# A helical minibinder against an ErfK/YbiS/YcfS/YnhG family protein

The target is an ErfK/YbiS/YcfS/YnhG family protein from Pseudomonadota. Its site consists of loops, with aromatic residues lying beside acidic ones. All structures and outcomes here are model predictions, untested by experiment.

Target: MFRPALVLVLSAAPVAGQAAPDLAPPEQRATRIHVDKSDRRMTLYRGDEAIARYAVRLGDAPHGHKQREGDERTPEGDYTINGRNPNSRFHLSLRISYPSATDRRRAREGGYPPGGDIMIHGGNAGYRAFDWTDGCIAVTNAEMDRVYALVPNGTPIHIDP

The starting binder, 91 residues long: DDDDDDDDDVDSKGLSPALTKLTRAIAFAKRILKKSDKGKASDSQFKKAIRKSADAIKYAEKYGEKTALDQHMLKLVKKEHKKIKKRKAAQ

Modelled complex:
């Protein structure tokens, strides 16, 4: 009497290159983001659990909080993710809510526009040896696929010096 | 002075030849400027940084893919090229 082995054939159908990944189920998503500028580290959290960590590169002037348009600094402080772009020139991007009302007021008092368009995006590869953006936070394209899938609009982000 | 071969710090996997040259030139120039800040950059290191950035600019302008990333890195290498030339002239 033969007992046939159950052979589970997992289809290895090629996964077509996706333009952008879908959001993960809600229970798998990040609930906050922490960026440590001095360590060049971005951590995604779900509650108190770190669920992913990435080396990042920052604006070409990486020290200090962004003060004005064109200063190439990466902002510091508390923000929110408030945009998702699946067609970024740097693969995928998530918008950071810079400038805040406080940022706008400080820039106005200094006589300068505050700038904007601060993103988390892909495109980071062989230039991990240096900070290179106009103020955005760069990860690799592969890392950005995962970040994009885990981070909905409304996710808080805290950026430390 | 023991550090002229620091191109190994740049991971070029998946980069076009133009982007590879741009990123290597930027990384080297930034390293030499950092050494210069400590008083440890040699004249030959400055000359190498100037040559590498000039060569990368020429190559990328002629052969680069002209993507947004290419154009951004070309802008950045030109910025570093100017900085390194200015620093050398001031010593």
């Amino acid at each position: 009497m033969f007992r046939p082995a159950l052979v589970l054939v997992l289809s290895a159908a090629p996964v077509a290159g996706q333009a952008a990944p879908d959001l993960a189920p809600p229970e798998q998503r990040a609930t906050r983001i922490h960026v440590d500028k001095s360590d060049r580290r971005m951590t995604l959290y779900r509650g108190d659990e770190a669920i992913a960590r990435y080396a990042v590169r920052l604006g070409d002037a990486p020290h200090g909080h962004k003060q004005r348009e064109g200063d190439e600094r990466t902002p510091e402080g508390d923000y929110t993710i408030n945009g998702r772009n699946p067609n970024s020139r740097f693969h995928l991007s998530l918008r950071i809510s810079y400038p805040s009302a406080t940022d706008r007021r400080r820039a106005r008092e200094g006589g300068y526009p505050p700038g904007g368009d601060i993103m988390i995006h892909g495109g980071n590869a062989g230039y991990r040896a240096f900070d290179w953006t106009d103020g955005c936070i760069a990860v690799t394209n592969a890392e950005m696929d995962r970040v994009y899938a885990l981070v909905p609009n409304g996710t808080p982000i805290h950026i430390d010096p | 002075d023991d550090d002229d071969d620091d191109d190994d710090d740049v991971d070029s996997k998946g980069l076009s030849p133009a982007l590879t040259k741009l990123t290597r030139a930027i990384a080297f120039a930034k390293r030499i400027l950092k050494k210069s800040d400590k008083g440890k950059a040699s004249d030959s290191q400055f000359k190498k940084a100037i040559r590498k950035s000039a060569d990368a600019i020429k190559y990328a302008e002629k052969y680069g893919e002209k993507t947004a990333l290419d154009q951004h890195m070309l802008k950045l290498v030109k910025k570093e090229h100017k900085k390194i030339k200015k620093r050398k002239a001031a010593q």

Mutations are always in the binder, and the residues they contact belong to the target.

## The N-terminal segment and the acidic edge

The first variant changes aspartate 9 to glutamate, aspartate 11 to alanine, lysine 79 to glutamate and glutamate 80 to proline. Originally Asp9 grazes Ala129, Asp11 hydrogen-bonds to Gly126 backbone to backbone, Lys79 forms salt bridges with Asp60 and Glu72, and Glu80 lies near Asp60. Predicted affinity falls sharply, and no reliable pose emerges. Reversing a charge beside target acids and putting proline in a helix are both plausible causes.

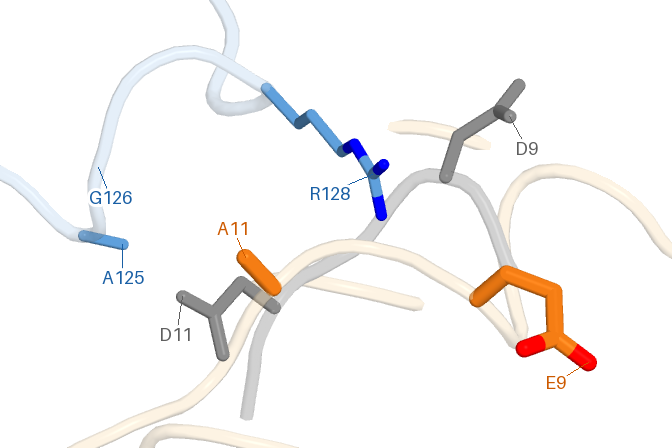
Aspartate 11 to alanine and aspartate 9 to glutamate near Ala125, Gly126 and Arg128, with old side chains gray, new ones orange and target residues blue. In every panel, a dashed line is a polar contact in that particular model; a bond that most other predictions lack is treated as absent in the text.

Again from the start, aspartate 9, at the fringe, goes to leucine, and glutamate 80, facing the like charge of Asp60, to tyrosine. Computed binding goes up, making this the running best. Leu9 still only grazes Ala129, while Tyr80 rests against Asp60 and hydrogen-bonds to it. Trading repulsion for a hydrogen bond probably helps, although the mutations are not separated.

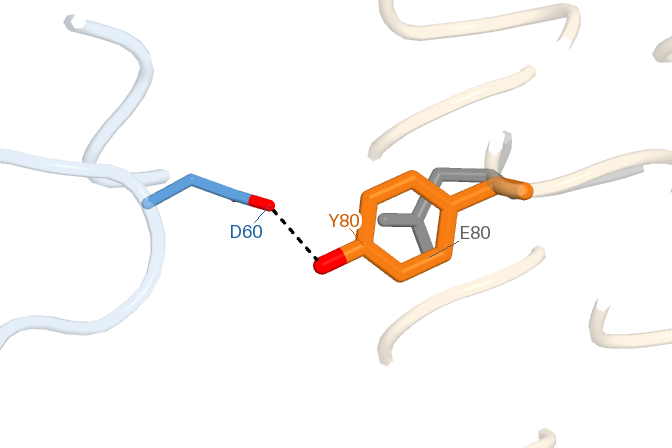
Glutamate 80 to tyrosine beside the target's Asp60.

Next, leucine 9 to glutamate is paired with leucine 15 to glutamine; Leu9 brushes Ala129, and Leu15 lies against Ala125 and Tyr127. The variant scores about level with the running best and is set aside. Neither new residue keeps a steady contact, suggesting that these peripheral contacts contribute little.

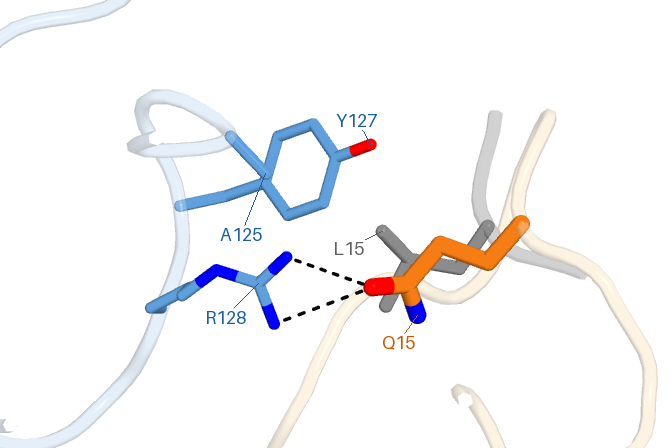
Leucine 15 to glutamine near the target's Ala125, Tyr127 and Arg128.

## The aromatic patch

Threonine 23, in helix 2, touches Phe130, and methionine 73, in helix 4, touches Phe130 and Trp132. Changing threonine 23 to leucine and methionine 73 to phenylalanine leaves predicted binding essentially unchanged, so the pair is not kept. Both new side chains reach Tyr127, but the binder's Lys30 loses a hydrogen bond to the Asp131 backbone and its Ala68 loses touch with Phe90.

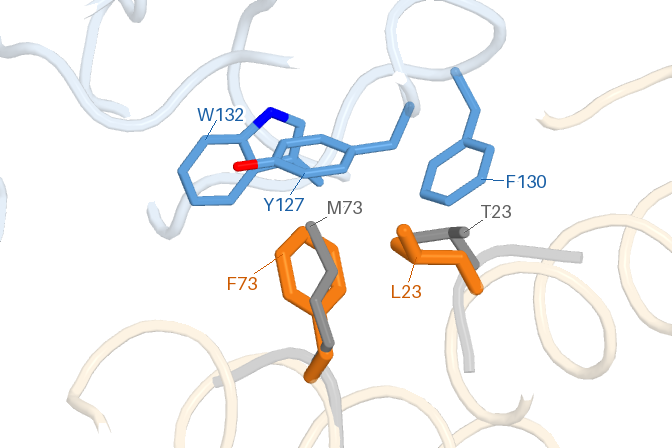
Methionine 73 to phenylalanine and threonine 23 to leucine, with the target's Tyr127, Phe130 and Trp132.

Methionine 73 to phenylalanine is then tried alone, at the same spot against Phe130 and Trp132. Predicted affinity rises, and this becomes the running best. Phe73 adds Tyr127 to its partners, and the binder's Asp11 regains a backbone bond to Gly126 lost when Leu9 and Tyr80 arrived. A rigid ring likely fits this aromatic cluster better than flexible methionine. By comparison, Leu23 seems to have cancelled the benefit in the preceding variant.

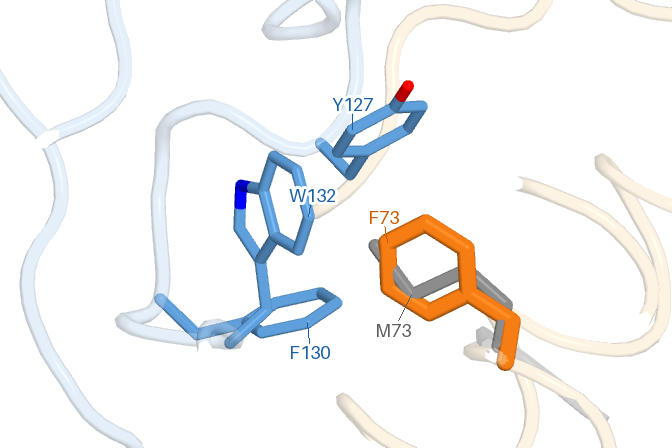
Methionine 73 to phenylalanine among the target's Tyr127, Phe130 and Trp132.

## Where the rings meet the acids

The following variant combines threonine 23 to alanine, isoleucine 26 to tyrosine, aspartate 43 to lysine and leucine 76 to tyrosine. Beforehand, Thr23 touches Tyr127 and Phe130, Ile26 touches Phe130, Leu76 touches Asp60 and Trp132, and Asp43 has no steady partner. The result is expected to be a stronger binder, and all four mutations enter the running best.

Ala23 retains only Tyr127, and Lys43 makes no steady contact. Tyr26 lies against Phe130, Trp132 and Asp60, hydrogen-bonding to the last. Tyr76 settles against Asp60, Glu72 and Asp134, with hydrogen bonds to Asp134 and the Thr133 backbone. Tyrosine plausibly suits this boundary by offering both a ring and a hydroxyl, though no single mutation can be credited.

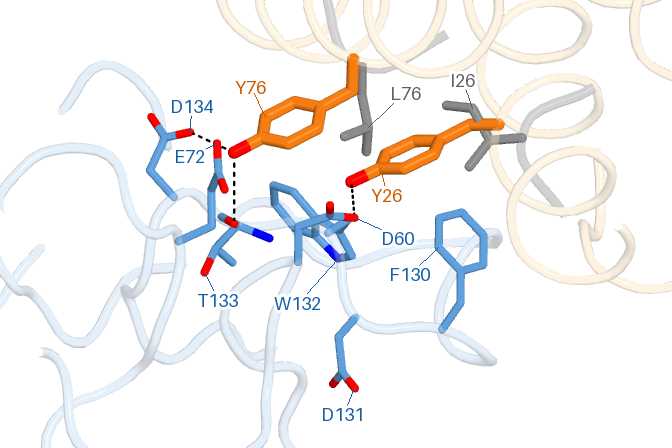
Leucine 76 to tyrosine and isoleucine 26 to tyrosine, with the target's Asp60, Glu72 and Phe130 through Asp134.

## The helices, on and off the contact face

Lysine 34 to aspartate and arginine 87 to alanine alter residues with no lasting target contact. Computed binding holds roughly steady, and the running best stands. The replacements also stay clear of the target, which probably explains the indifference.

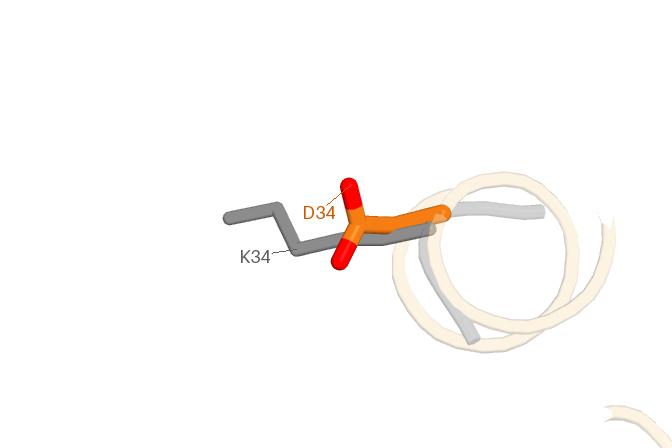
Lysine 34 to aspartate, with no target residue close enough to be drawn.

Phenylalanine 73 to tryptophan comes with tyrosine 80 to arginine, replacing the ring against Tyr127, Phe130 and Trp132 and a hydrogen-bond partner of Asp60. Predicted binding is much weaker, with no dependable pose. Tryptophan may be too bulky, or arginine a poor substitute despite its complementary charge.

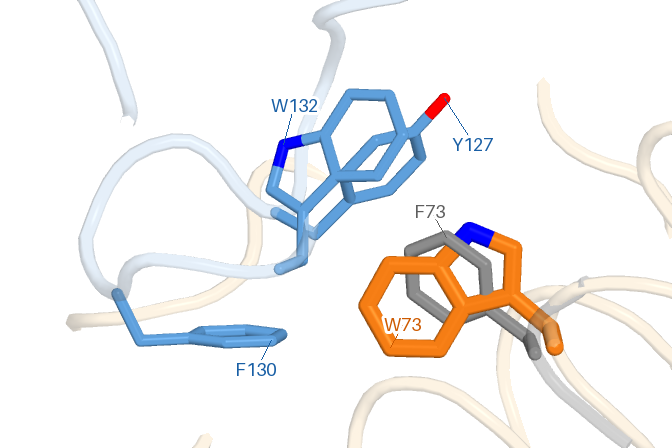
Phenylalanine 73 to tryptophan, laid onto the earlier design's pose, with the target's Tyr127, Phe130 and Trp132.

Another variant takes leucine 9 to aspartate, leucine 19 to histidine, phenylalanine 73 to threonine and tyrosine 80 to leucine. Both original leucines skim the Tyr127 loop, Phe73 sits in the aromatic cluster, and Tyr80 binds Asp60. It scores far below the running best and cannot be placed with confidence. Threonine presumably underfills the cluster, and leucine has no side-chain donor for Asp60.

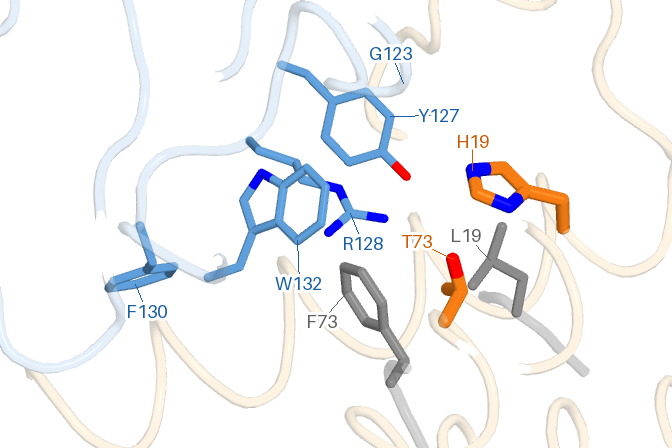
Phenylalanine 73 to threonine and leucine 19 to histidine near the target's Gly123, Tyr127, Arg128, Phe130 and Trp132.

Valine 77 to alanine trims a helix 4 residue lacking a steady partner. Predicted affinity hardly moves, and valine stays. Ala77 likewise makes no steady contact; the binder's Val10 now touches Phe130, without evident benefit.

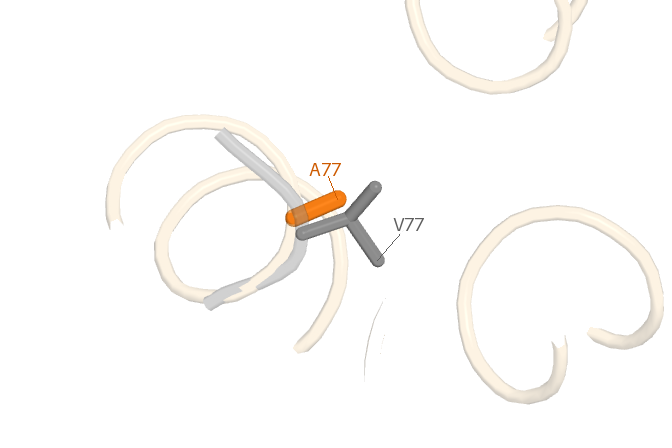
Valine 77 to alanine, with no target residue within drawing range.

## Polar contacts around Asp60 and Asp134

Lysine 30 forms a salt bridge with Asp60 and bonds to the Asp131 backbone, while lysine 75 pairs with Asp134. With lysine 30 to alanine and lysine 75 to isoleucine, computed binding goes down steeply. No trustworthy pose remains. Losing positive charge opposite these acids is the likely reason, though each lysine's share is unknown.

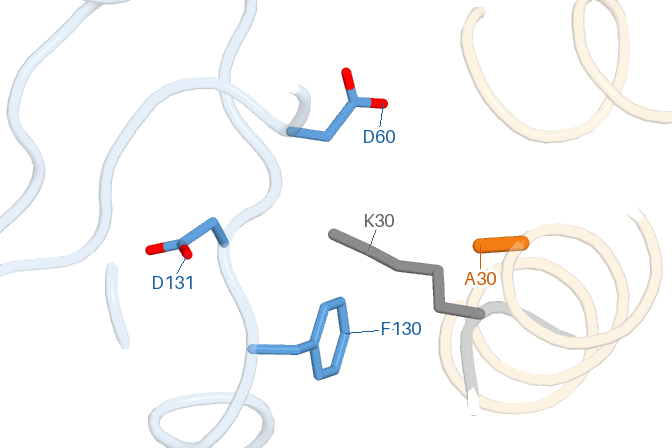
Lysine 30 to alanine near the target's Asp60, Phe130 and Asp131.

Phenylalanine 73 to isoleucine and tyrosine 76 to leucine replace the rings facing the aromatic cluster and the acids around Asp134, respectively. This variant is expected to be a far weaker binder. Ile73 misses Tyr127, Leu76 touches only Trp132, and the binder's Lys75 loses its salt bridge. The shorter, nonpolar side chains apparently sacrifice both reach and hydrogen bonding.

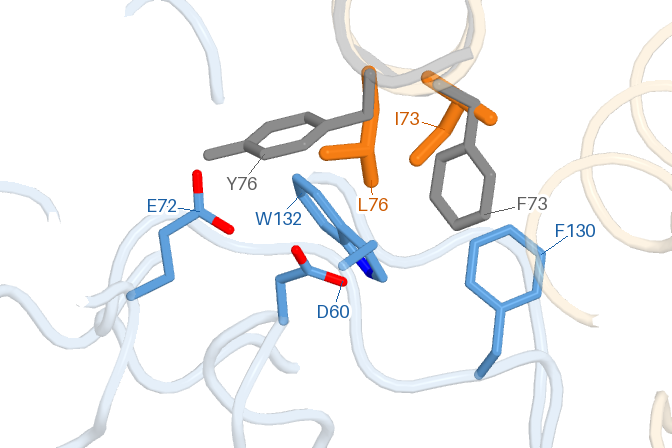
Tyrosine 76 to leucine and phenylalanine 73 to isoleucine, with the old binder laid onto the new pose, near the target's Asp60, Glu72, Phe130 and Trp132.

Leucine 19 to aspartate accompanies tyrosine 26 to phenylalanine. Leu19 just reaches Tyr127, while Tyr26 touches Phe130 and Trp132 and bonds to Asp60. Predicted affinity falls markedly. Phe26 preserves the packing but lacks the hydrogen bond, and Asp19 has no steady partner. The hydroxyl may matter, but a new charge at 19 could also disturb the binder's helix.

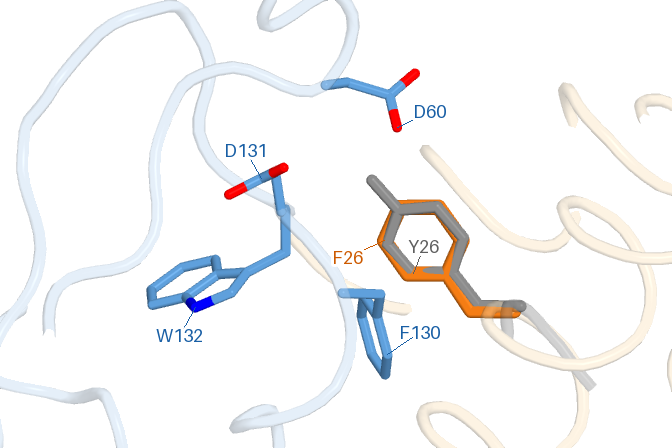
Tyrosine 26 to phenylalanine beside the target's Asp60, Phe130, Asp131 and Trp132.

## The Arg89 and Phe90 flank

One variant brings together leucine 19 to valine, alanine 68 to leucine, phenylalanine 73 to leucine and tyrosine 80 to aspartate. The original residues respectively graze Tyr127, touch Arg89, fill the aromatic cluster and bond to Asp60. Predicted binding is far weaker, and the pose becomes uncertain. Restoring a negative charge near Asp60 and removing the ring at 73 are reasonable suspects.

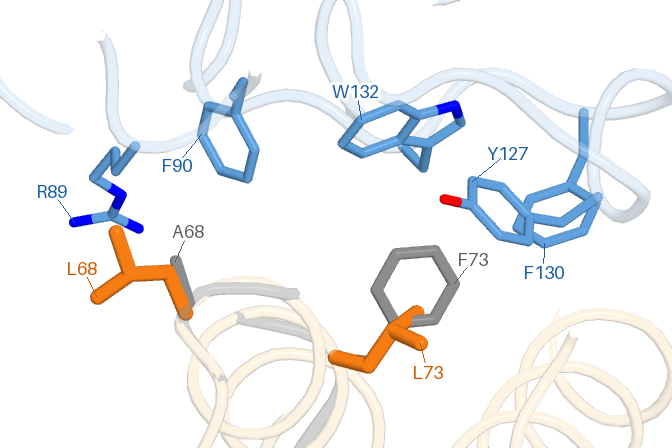
Phenylalanine 73 to leucine and alanine 68 to leucine, laid onto the earlier design's pose, with the target's Arg89, Phe90, Tyr127, Phe130 and Trp132.

Alanine 23 to leucine and leucine 69 to histidine change residues resting on Tyr127 and on Phe90 and Trp132, respectively. The variant scores far below the running best. Leu23 adds Phe130. His69 keeps Phe90, reaches Tyr127 and bonds to the Gly123 backbone, but leaves Trp132. The binder's Phe73 also loses Phe130, and its Tyr76 the Thr133 bond. Crowding at 23 or polarity at 69 may disturb the central packing.

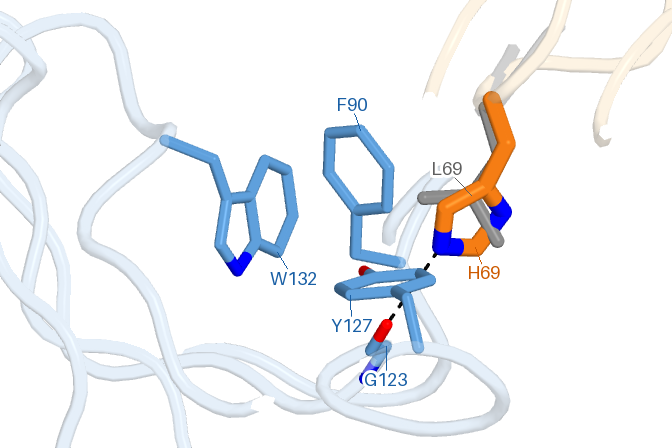
Leucine 69 to histidine among the target's Phe90, Gly123, Tyr127 and Trp132.

## What the target asks of a binder

The overall best carries Leu9, Ala23, Tyr26, Lys43, Phe73, Tyr76 and Tyr80. It is predicted to bind far more strongly than the start, with a confidently modelled interface.

Final binder: DDDDDDDDLVDSKGLSPALTKLARAYAFAKRILKKSDKGKASKSQFKKAIRKSADAIKYAEKYGEKTALDQHFLKYVKKYHKKIKKRKAAQ

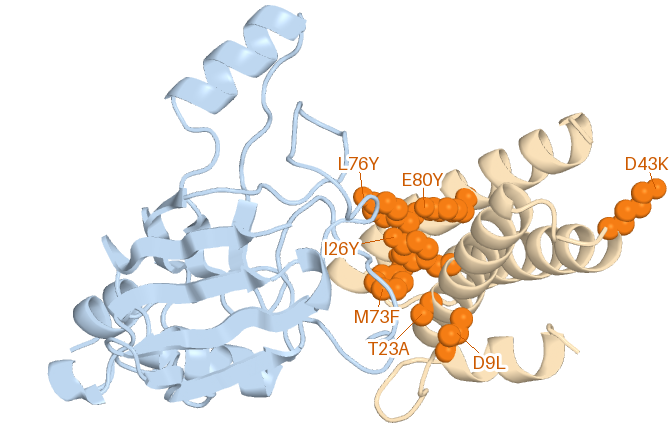
The final complex, with the target pale blue, the binder pale orange and side chains differing from the start as orange spheres.

The predictions favor a hydrophobic center on helices 2 and 4: phenylalanine at 73 against the target's Tyr127, Phe130 and Trp132, leucine at 69, and a small residue at 23. Around it, they favor tyrosines at 26, 76 and 80 and lysines at 30, 75 and 79 to meet the target's Asp60, Glu72 and Asp134. Binder positions 9, 15, 34, 77 and 87 appear tolerant.

They argue against acids at 79 or 80, leucine at 23, replacing Phe73, and stripping hydroxyls or positive charges from the rim. Most of these preferences are inferred from combined mutations; the gain from Phe73 is the only one seen in isolation.